User: The target is the single-stranded DNA-binding protein from Tumebacillus.

Target sequence: MNQTKVQVEGVLLSDPFPYNSFEEGQEIYLAKFCPNEPLKVLEGSHVQELFLHLGLKLPTGLTEGQRVSVVGALTERRMVTRSGKVSRSGVFQIIVEDLQPAKTE

Starting antibody Fv: VH: EVQLVESGGGVVQPGGSLRLSCAASGFTLSSAKMHWVRQAPGKGLEWVSVILRALSYTYYADSVKGRFSISRDDSKNSLYLQMNSLRTEDTALYYCAKEGEYPLRGSPANIYYMGVWGQGTTVTVSS VL: QSVLTQPPSASGTPGQRVTISCSGSSSDIFYFRVNWYQQLPGTAPKLLIYSNNNRPSGVPDRFSGSKSGTSASLAISGLQSEDEADYYCAADFFFFEVVFGGGTKLTVL

Predicted complex (target, then binder):
């Protein structure tokens, strides 16, 4: 079980959106996020984009294009793939513990 | 009134290039996600590409990745699709489409859909 | 070859109720909300239903959508000749990829 705490800045590539989670038994809220630098997720493996798990309640004030500073737990999550199948190895996400605006100007 | 007008289609040989244009009016192009969608003769709709509102991030269908490039010119309020290394299977009517939004109930988050479409421009790739 | 499967055709007579199904080749519809588009002959597609079951302004209430688990449906009650069109379901995967169903040609007899 991955419990790596991370603090990363980046940009939201989407508004928060609902995702019906089999594991949680209800809709959760996700957003796509692009860290300023590729984020190390495993030894020798980096990602340029990943999901933020924003929780069970829709957060306010978040929109596509917004720069943010994210503190949370880097974990794997089973997600539906582009082919329509659930990923067996999972994809990486940050379970958000704290999210703050990061001003570019 | 929001309108989208595509142009730049034509007949090319395999391996050739074309640049499609989509002139937007009634809104600021950079304020919305913009898509290209194509429809081969007698076939269904196939999503091709998107350009995001902020930072102009782009995504492509696997079938066109590495060959097509979506872009916009805010000074001309126009969207483009540069198509290189064209293949016969790229023959289609190409639409540009503006993403629209409706708020989720009890939430500021939006649901995305392609709310405004152009008339399309025809690309034929044949030898 | 669409990830979302629709019957290739459907038909009915004026006044009838017709349904058009949309299902994933796996459970993919379970995860995302479904939109429906109408394409009249020779025209661009138009949004018909968004977020499973909502009608945009200007769409008659005889059009309705529903989603149950891994399947979505478009229903047209009181069928009219102007409803003759192609109908597509679509899902917005991860907010930036769109997948269309294969389409259903509706014929009004």
């Amino acid at each position: 079980m991955n419990q790596t705490k991370v603090q990363v800045e980046g940009v939201l590539l989407s508004d928060p959106f609902p995702y019906n989670s089999f594991e949680e038994g209800q809709e959760i809220y996700l957003a796509k996020f692009c860290p300023n630098e590729p984020l190390k997720v495993l030894e020798g493996s980096h990602v340029q984009e990943l999901f933020l798990h924003l929780g069970l309640k829709l957060p306010t004030g978040l929109t596509e294009g917004q720069r943010v500073s994210v503190v949370g737990a880097l974990t794997e999550r089973r997600m539906v793939t582009r082919s329509g199948k659930v990923s067996r190895s999972g994809v990486f996400q940050i379970i958000v513990e704290d999210l703050q605006p990061a001003k570019t100007e | 009134e929001v309108q989208l007008v595509e142009s730049g289609g034509g007949v090319v040989q395999p391996g050739g290039s074309l640049r499609l244009s989509c002139a937007a009016s009634g809104f600021t192009l950079s304020s919305a996600k913009m898509h290209w969608v194509r429809q081969a003769p007698g076939k269904g709709l196939e999503w091709v590409s998107v350009i995001l509102r902020a930072l102009s991030y782009t995504y492509y269908a696997d079938s066109v990745k590495g060959r097509f490039s979506i872009s916009r010119d805010d000074s001309k309020n126009s969207l483009y699709l540069q198509m290189n290394s064209l293949r016969t299977e790229d023959t289609a009517l190409y639409y540009c489409a503006k993403e629209g939004e409706y708020p989720l109930r009890g939430s500021p988050a939006n649901i995305y859909y392609m709310g405004v479409w152009g008339q399309g421009t025809t690309v034929t790739v044949s030898s | 070859q669409s990830v979302l499967t629709q019957p290739p055709s459907a038909s009915g007579t004026p006044g009838q109720r017709v349904t058009i199904s949309c299902s994933g080749s796996s459970s993919d519809i379970f995860y995302f909300r479904v939109n429906w588009y109408q394409q009249l002959p020779g025209t661009a597609p138009k949004l018909l239903i968004y977020s499973n079951n909502n009608r945009p302004s200007g769409v008659p209430d005889r059009f309705s959508g529903s989603k149950s688990g891994t399947s979505a449906s478009l229903a047209i009650s009181g069928l009219q000749s102007e409803d003759e069109a192609d109908y597509y379901c679509a899902a917005d995967f991860f907010f930036f990829e769109v997948v269309f169903g294969g389409g259903t040609k509706l014929t009004v007899l």

Advisor: All structures and effects here are computer predictions, with nothing measured in a lab.

User: Numbering each chain sequentially, what about glycine in place of HC Lys33, with leucine in place of LC Tyr31?

Advisor: Computed binding goes down. Lys33 in CDR-H1 meets target Glu64, while Tyr31 in CDR-L1 rests against target Tyr19 and Val80 and shares a backbone hydrogen bond with Asn20. The variant cannot be placed reliably, and either mutation could be responsible.

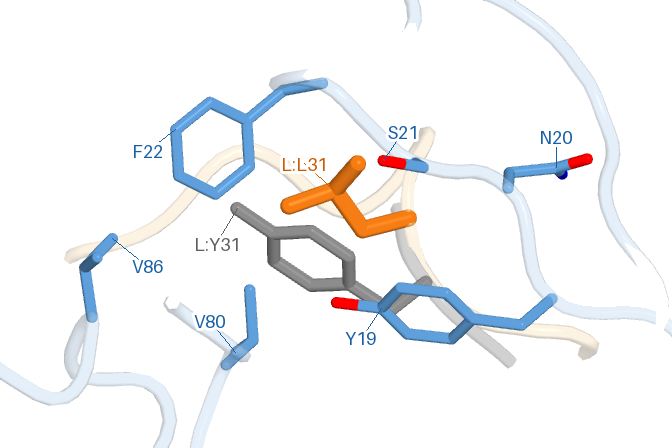
Leucine at LC 31 near target Tyr19, Asn20 and Val80, with old side chains gray, new ones orange and the target blue. In every panel, a dashed line is a polar contact in that particular model; the description keeps to bonds found in a majority of the models.

User: Tyrosine in place of HC Ile111, and leucine in place of LC Arg33?

Advisor: Against the starting design, computed binding goes down. Ile111 in CDR-H3 has no stable contact, but Arg33 in CDR-L1 touches target Pro18 and forms a salt bridge with Glu27. Leucine cannot pair with that charge, a plausible cost, though the mutations are not separated and the new pose is uncertain.

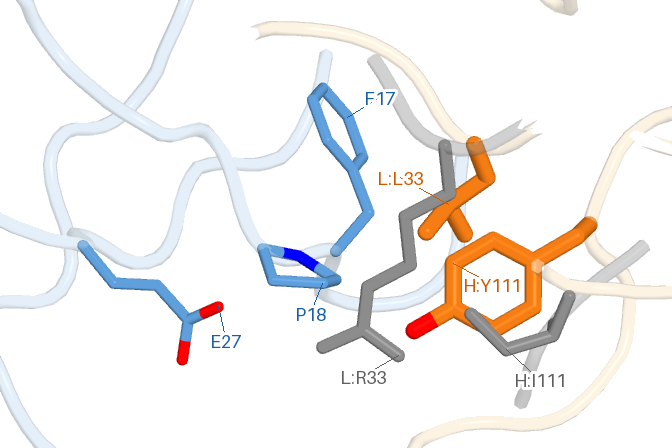
Leucine at LC 33 and tyrosine at HC 111, with target Phe17, Pro18 and Glu27.

User: Glutamate in place of HC Leu52, and glycine in place of HC Leu55?

Advisor: Computed binding drops below the start. In CDR-H2, Leu52 lies against target Leu13 and Glu64, and Leu55 against Val11. No dependable pose emerges. Losing hydrophobic surface could hurt, as could putting an acid beside target Glu64.

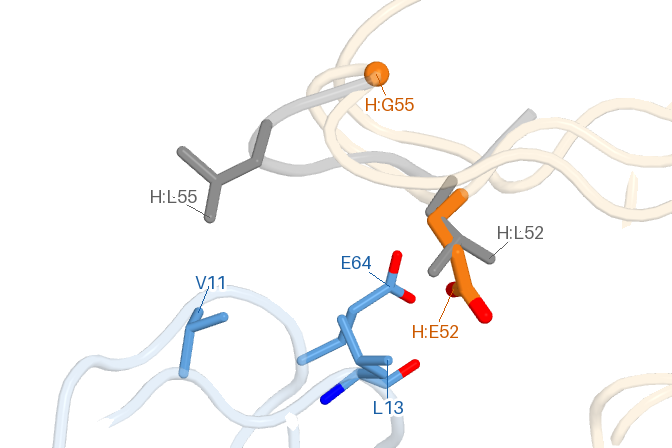
Glutamate at HC 52 and glycine at HC 55, overlaid on the earlier pose beside target Val11, Leu13 and Glu64.

User: Arginine in place of HC Tyr112?

Advisor: Computed binding goes up, making this variant the current lead. The CDR-H3 tyrosine only grazes target Asp15, whereas arginine settles against it and forms a salt bridge, so complementary charge probably helps. LC Ser2 also gains a hydrogen bond to the backbone of target Arg82.

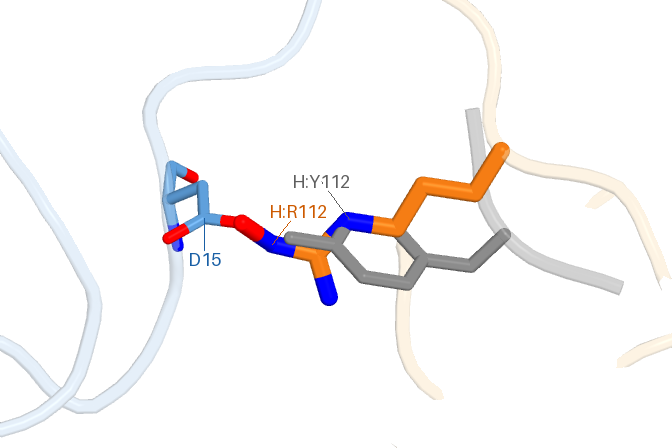
Arginine at HC 112 with target Asp15.

User: Tyrosine in place of HC Leu52, and phenylalanine in place of HC Tyr102?

Advisor: Computed binding falls far below the current lead. Leu52 touches target Glu64, while Tyr102 in CDR-H3 has no lasting contact. With the pose unresolved, crowding at 52 is only a guess, and the lost hydroxyl at 102 may matter too.

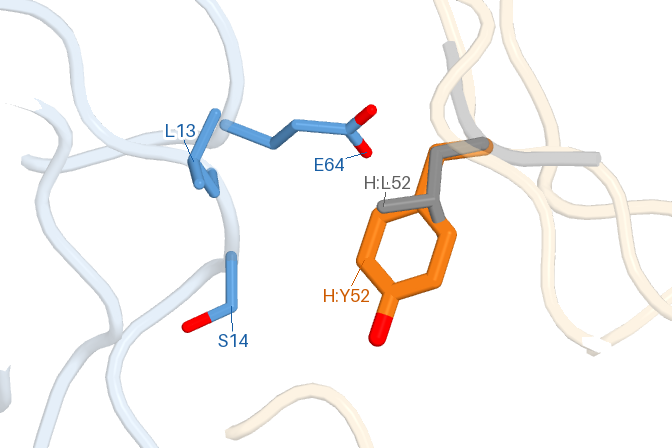
Tyrosine at HC 52, overlaid on the earlier pose near target Leu13, Ser14 and Glu64.

User: Valine in place of HC Ala54?

Advisor: That alone sends computed binding sharply down. This CDR-H2 alanine just brushes target Glu64, and the variant has no trustworthy pose. A branched side chain may not fit there, or may distort the loop.

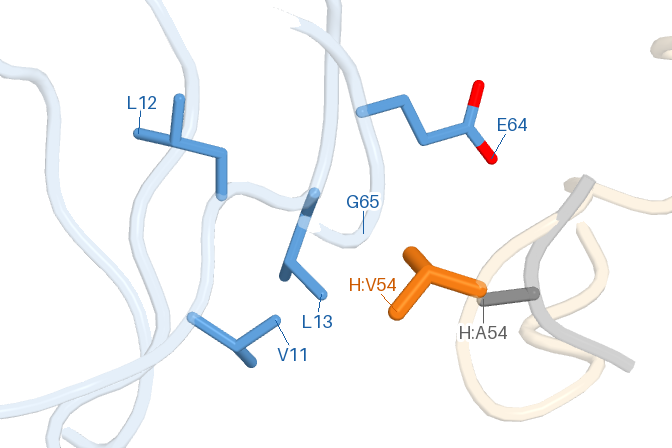
Valine at HC 54 near target Leu13, Glu64 and Gly65.

User: Tyrosine in place of HC Ser107, and leucine in place of HC Ala109?

Advisor: Computed binding rises, and both CDR-H3 mutations join Arg112 in the current lead. Ser107's faint contact with target Leu58 disappears, and Leu109 makes one where alanine had none. HC Asn110 gains target Phe17, and LC Phe95 replaces LC Phe96 against target Lys32. The mutated residues touch so little that the benefit may be indirect.

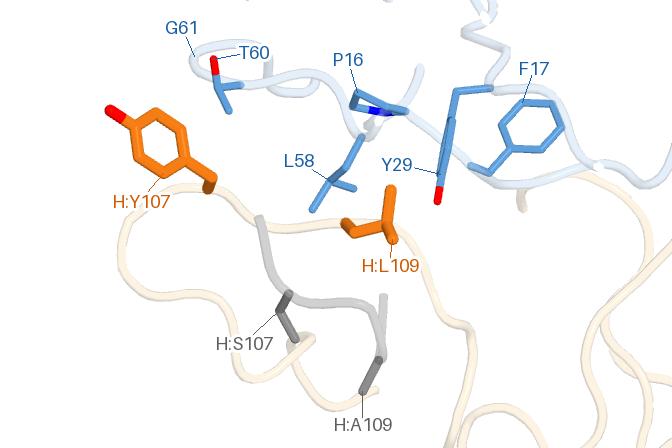
Tyrosine at HC 107 and leucine at HC 109 near target Leu58 and Thr60, with the old binder overlaid on the new pose.

User: Asparagine in place of both LC Asp28 and LC Phe95?

Advisor: Computed binding goes down steeply. Phe95 in CDR-L3 covers target Ser14, Phe17 and Lys32, but asparagine only skims Lys32. In CDR-L1, Asp28 grazes target Gly84, and its replacement lightly touches Val80 and Arg82 as well. Other contacts shift, including a new salt bridge from HC Lys33 to target Glu64. The lost aromatic surface is the likelier cause, though it is not isolated.

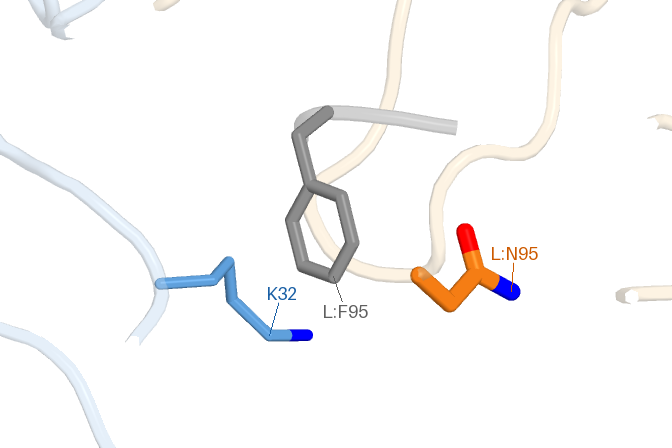
Asparagine at LC 95 with target Lys32, the old binder overlaid on the new pose.

User: Tyrosine in place of HC Arg53, and in place of LC Phe94?

Advisor: There is a large drop in computed binding. Arg53 in CDR-H2 forms salt bridges with target Asp15 and Glu64 and a hydrogen bond with Thr63. Phe94 in CDR-L3 nestles among target Phe17, Phe51, Met79 and Val80. The new pose is uncertain, but either removing the charge or adding a hydroxyl to that greasy patch could be costly.

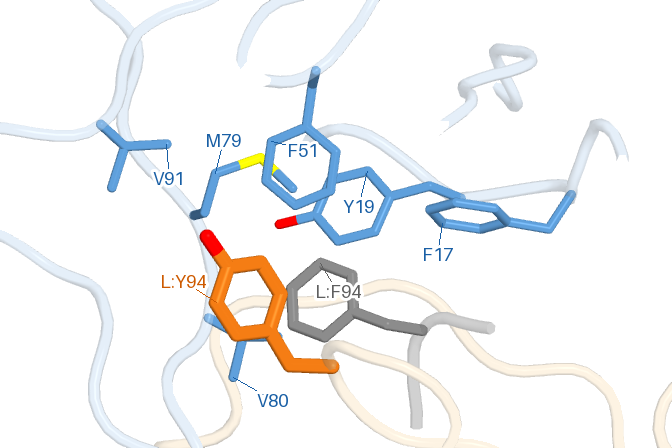
Tyrosine at LC 94, overlaid on the earlier pose among target Phe17, Phe51, Met79 and Val80.

User: Glutamine in place of HC Tyr57, and leucine in place of LC Phe30?

Advisor: Computed binding goes down heavily. Tyr57 in CDR-H2 leans on target Leu13. Phe30 in CDR-L1 lies along target Asn20, Ser21 and Phe22, with a backbone hydrogen bond to Asn20. No reliable pose remains, and either missing ring could explain it.

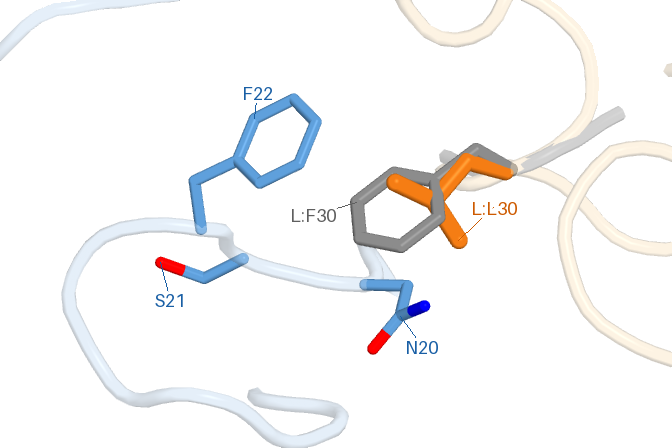
Leucine at LC 30, overlaid on the earlier pose beside target Asn20, Ser21 and Phe22.

User: Valine in place of HC Ala54 again, with serine in place of HC Tyr107?

Advisor: Computed binding ends up far lower. Ala54 now has a backbone hydrogen bond to target Glu64, while Tyr107 has no steady partner. The variant's placement is unclear, but valine's earlier effect on its own makes it the main suspect.

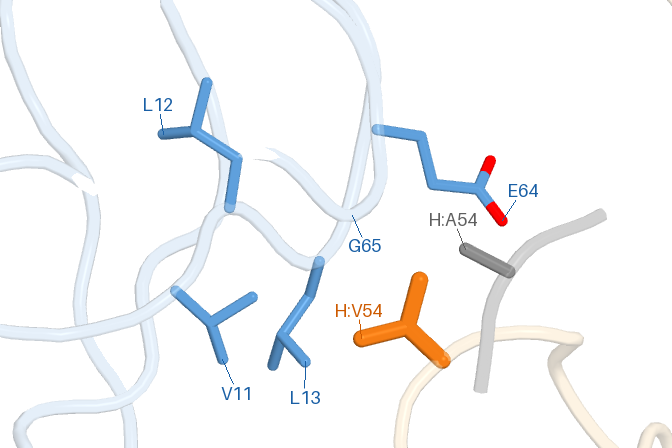
Valine at HC 54 with target Val11, Leu13 and Glu64.

User: Glycine in place of HC Tyr107, and methionine in place of LC Phe30?

Advisor: The fall in computed binding is large, and the pose becomes unreliable. Flexible methionine may not reproduce Phe30's flat contact with target Asn20 through Phe22. Tyr107 has no firm contact to lose, but glycine could loosen CDR-H3.

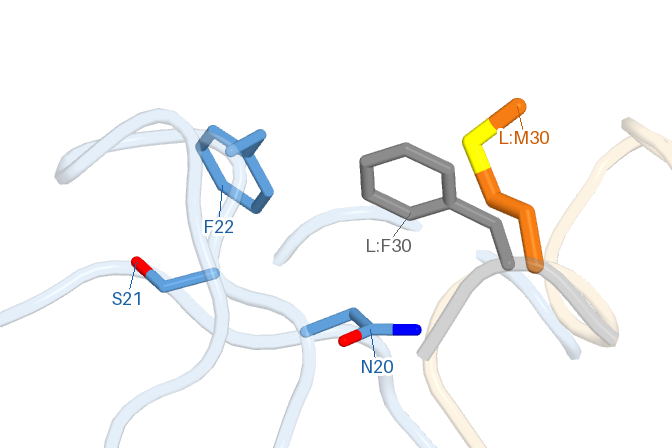
Methionine at LC 30 with target Asn20, Ser21 and Phe22.

User: Just histidine in place of LC Phe30?

Advisor: Computed binding goes down sharply, with no convincing pose. Histidine keeps a ring, but a smaller, more polar one. Together with the leucine and methionine variants, this suggests that the surface by target Phe22 prefers a large hydrophobic ring.

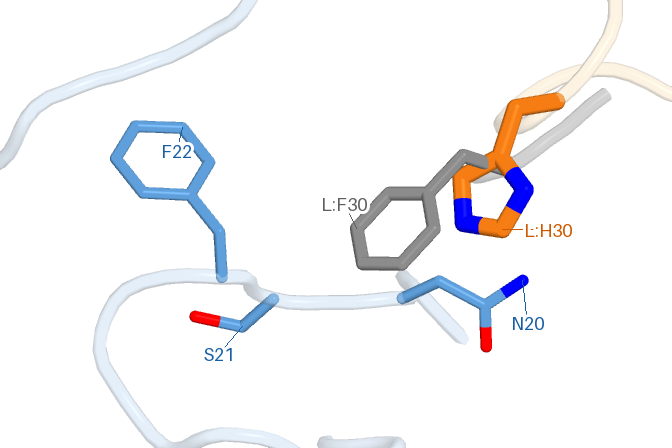
Histidine at LC 30 with target Asn20, Ser21 and Phe22.

User: Asparagine in place of LC Asp28, and serine in place of LC Tyr31?

Advisor: Computed binding goes up greatly, and both mutations are kept. Serine gives up tyrosine's contacts with target Phe22 and Val80 but retains Tyr19 and the backbone hydrogen bond with Asn20. Asn28 loses aspartate's light touch on target Gly84. Elsewhere, LC Ser26 reaches target Val80, and HC Pro108 meets target Asp15 and Thr63. A smaller residue at 31 may let the loops reseat, but neither mutation is tested alone.

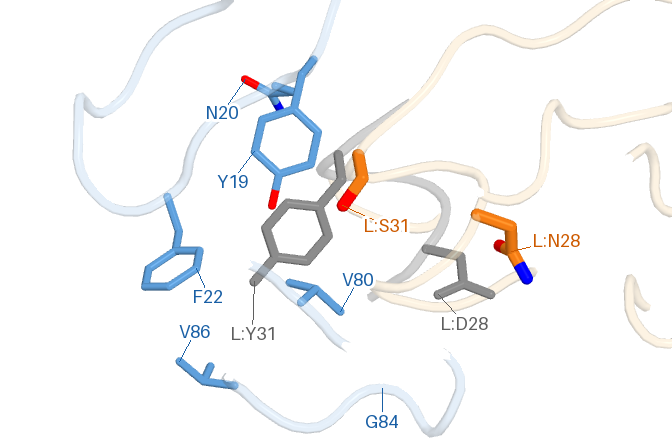
Serine at LC 31 and asparagine at LC 28, with target Tyr19, Asn20, Val80 and Gly84.

User: Which design is best overall, and what does this target want?

Advisor: That last variant, whose computed binding is far above the start. It carries HC Tyr107, Leu109 and Arg112, plus LC Asn28 and Ser31.

Final sequence: VH: EVQLVESGGGVVQPGGSLRLSCAASGFTLSSAKMHWVRQAPGKGLEWVSVILRALSYTYYADSVKGRFSISRDDSKNSLYLQMNSLRTEDTALYYCAKEGEYPLRGYPLNIRYMGVWGQGTTVTVSS VL: QSVLTQPPSASGTPGQRVTISCSGSSSNIFSFRVNWYQQLPGTAPKLLIYSNNNRPSGVPDRFSGSKSGTSASLAISGLQSEDEADYYCAADFFFFEVVFGGGTKLTVL

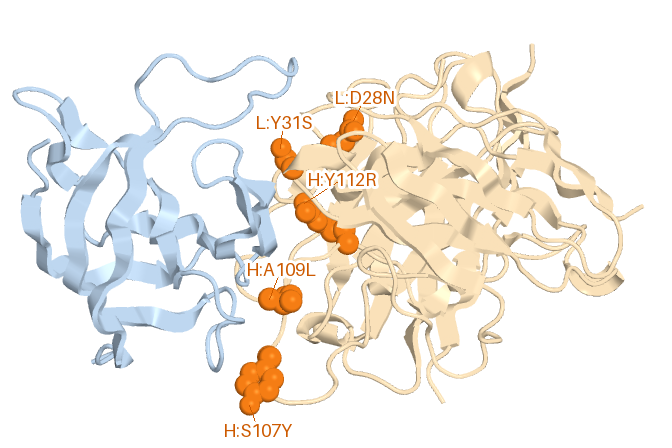
The final complex, with the target pale blue, the binder pale orange and mutated side chains as orange spheres.

The predictions favor positive charge facing the target's acids: HC Lys33 and Arg53 at Asp15, and LC Arg33 at Glu27. HC Arg112 helps when introduced, though its salt bridge is absent from the final model. LC Glu97 complements target Arg82.

They also favor phenylalanine at LC 30, 94 and 95, against target Phe22, Val80 and Phe17 respectively, hydrophobic HC Leu55 and Tyr57 at target Leu13, and HC Leu109 at target Leu58. Small residues suit HC 54 and apparently LC 31, whose backbones bond to target Glu64 and Asn20.

The clearest things to avoid are valine at HC 54 and histidine at LC 30. Replacing HC Leu52, removing the arginines' charges or making the CDR-L3 phenylalanines more polar also looks unfavorable, although that evidence comes from paired mutations.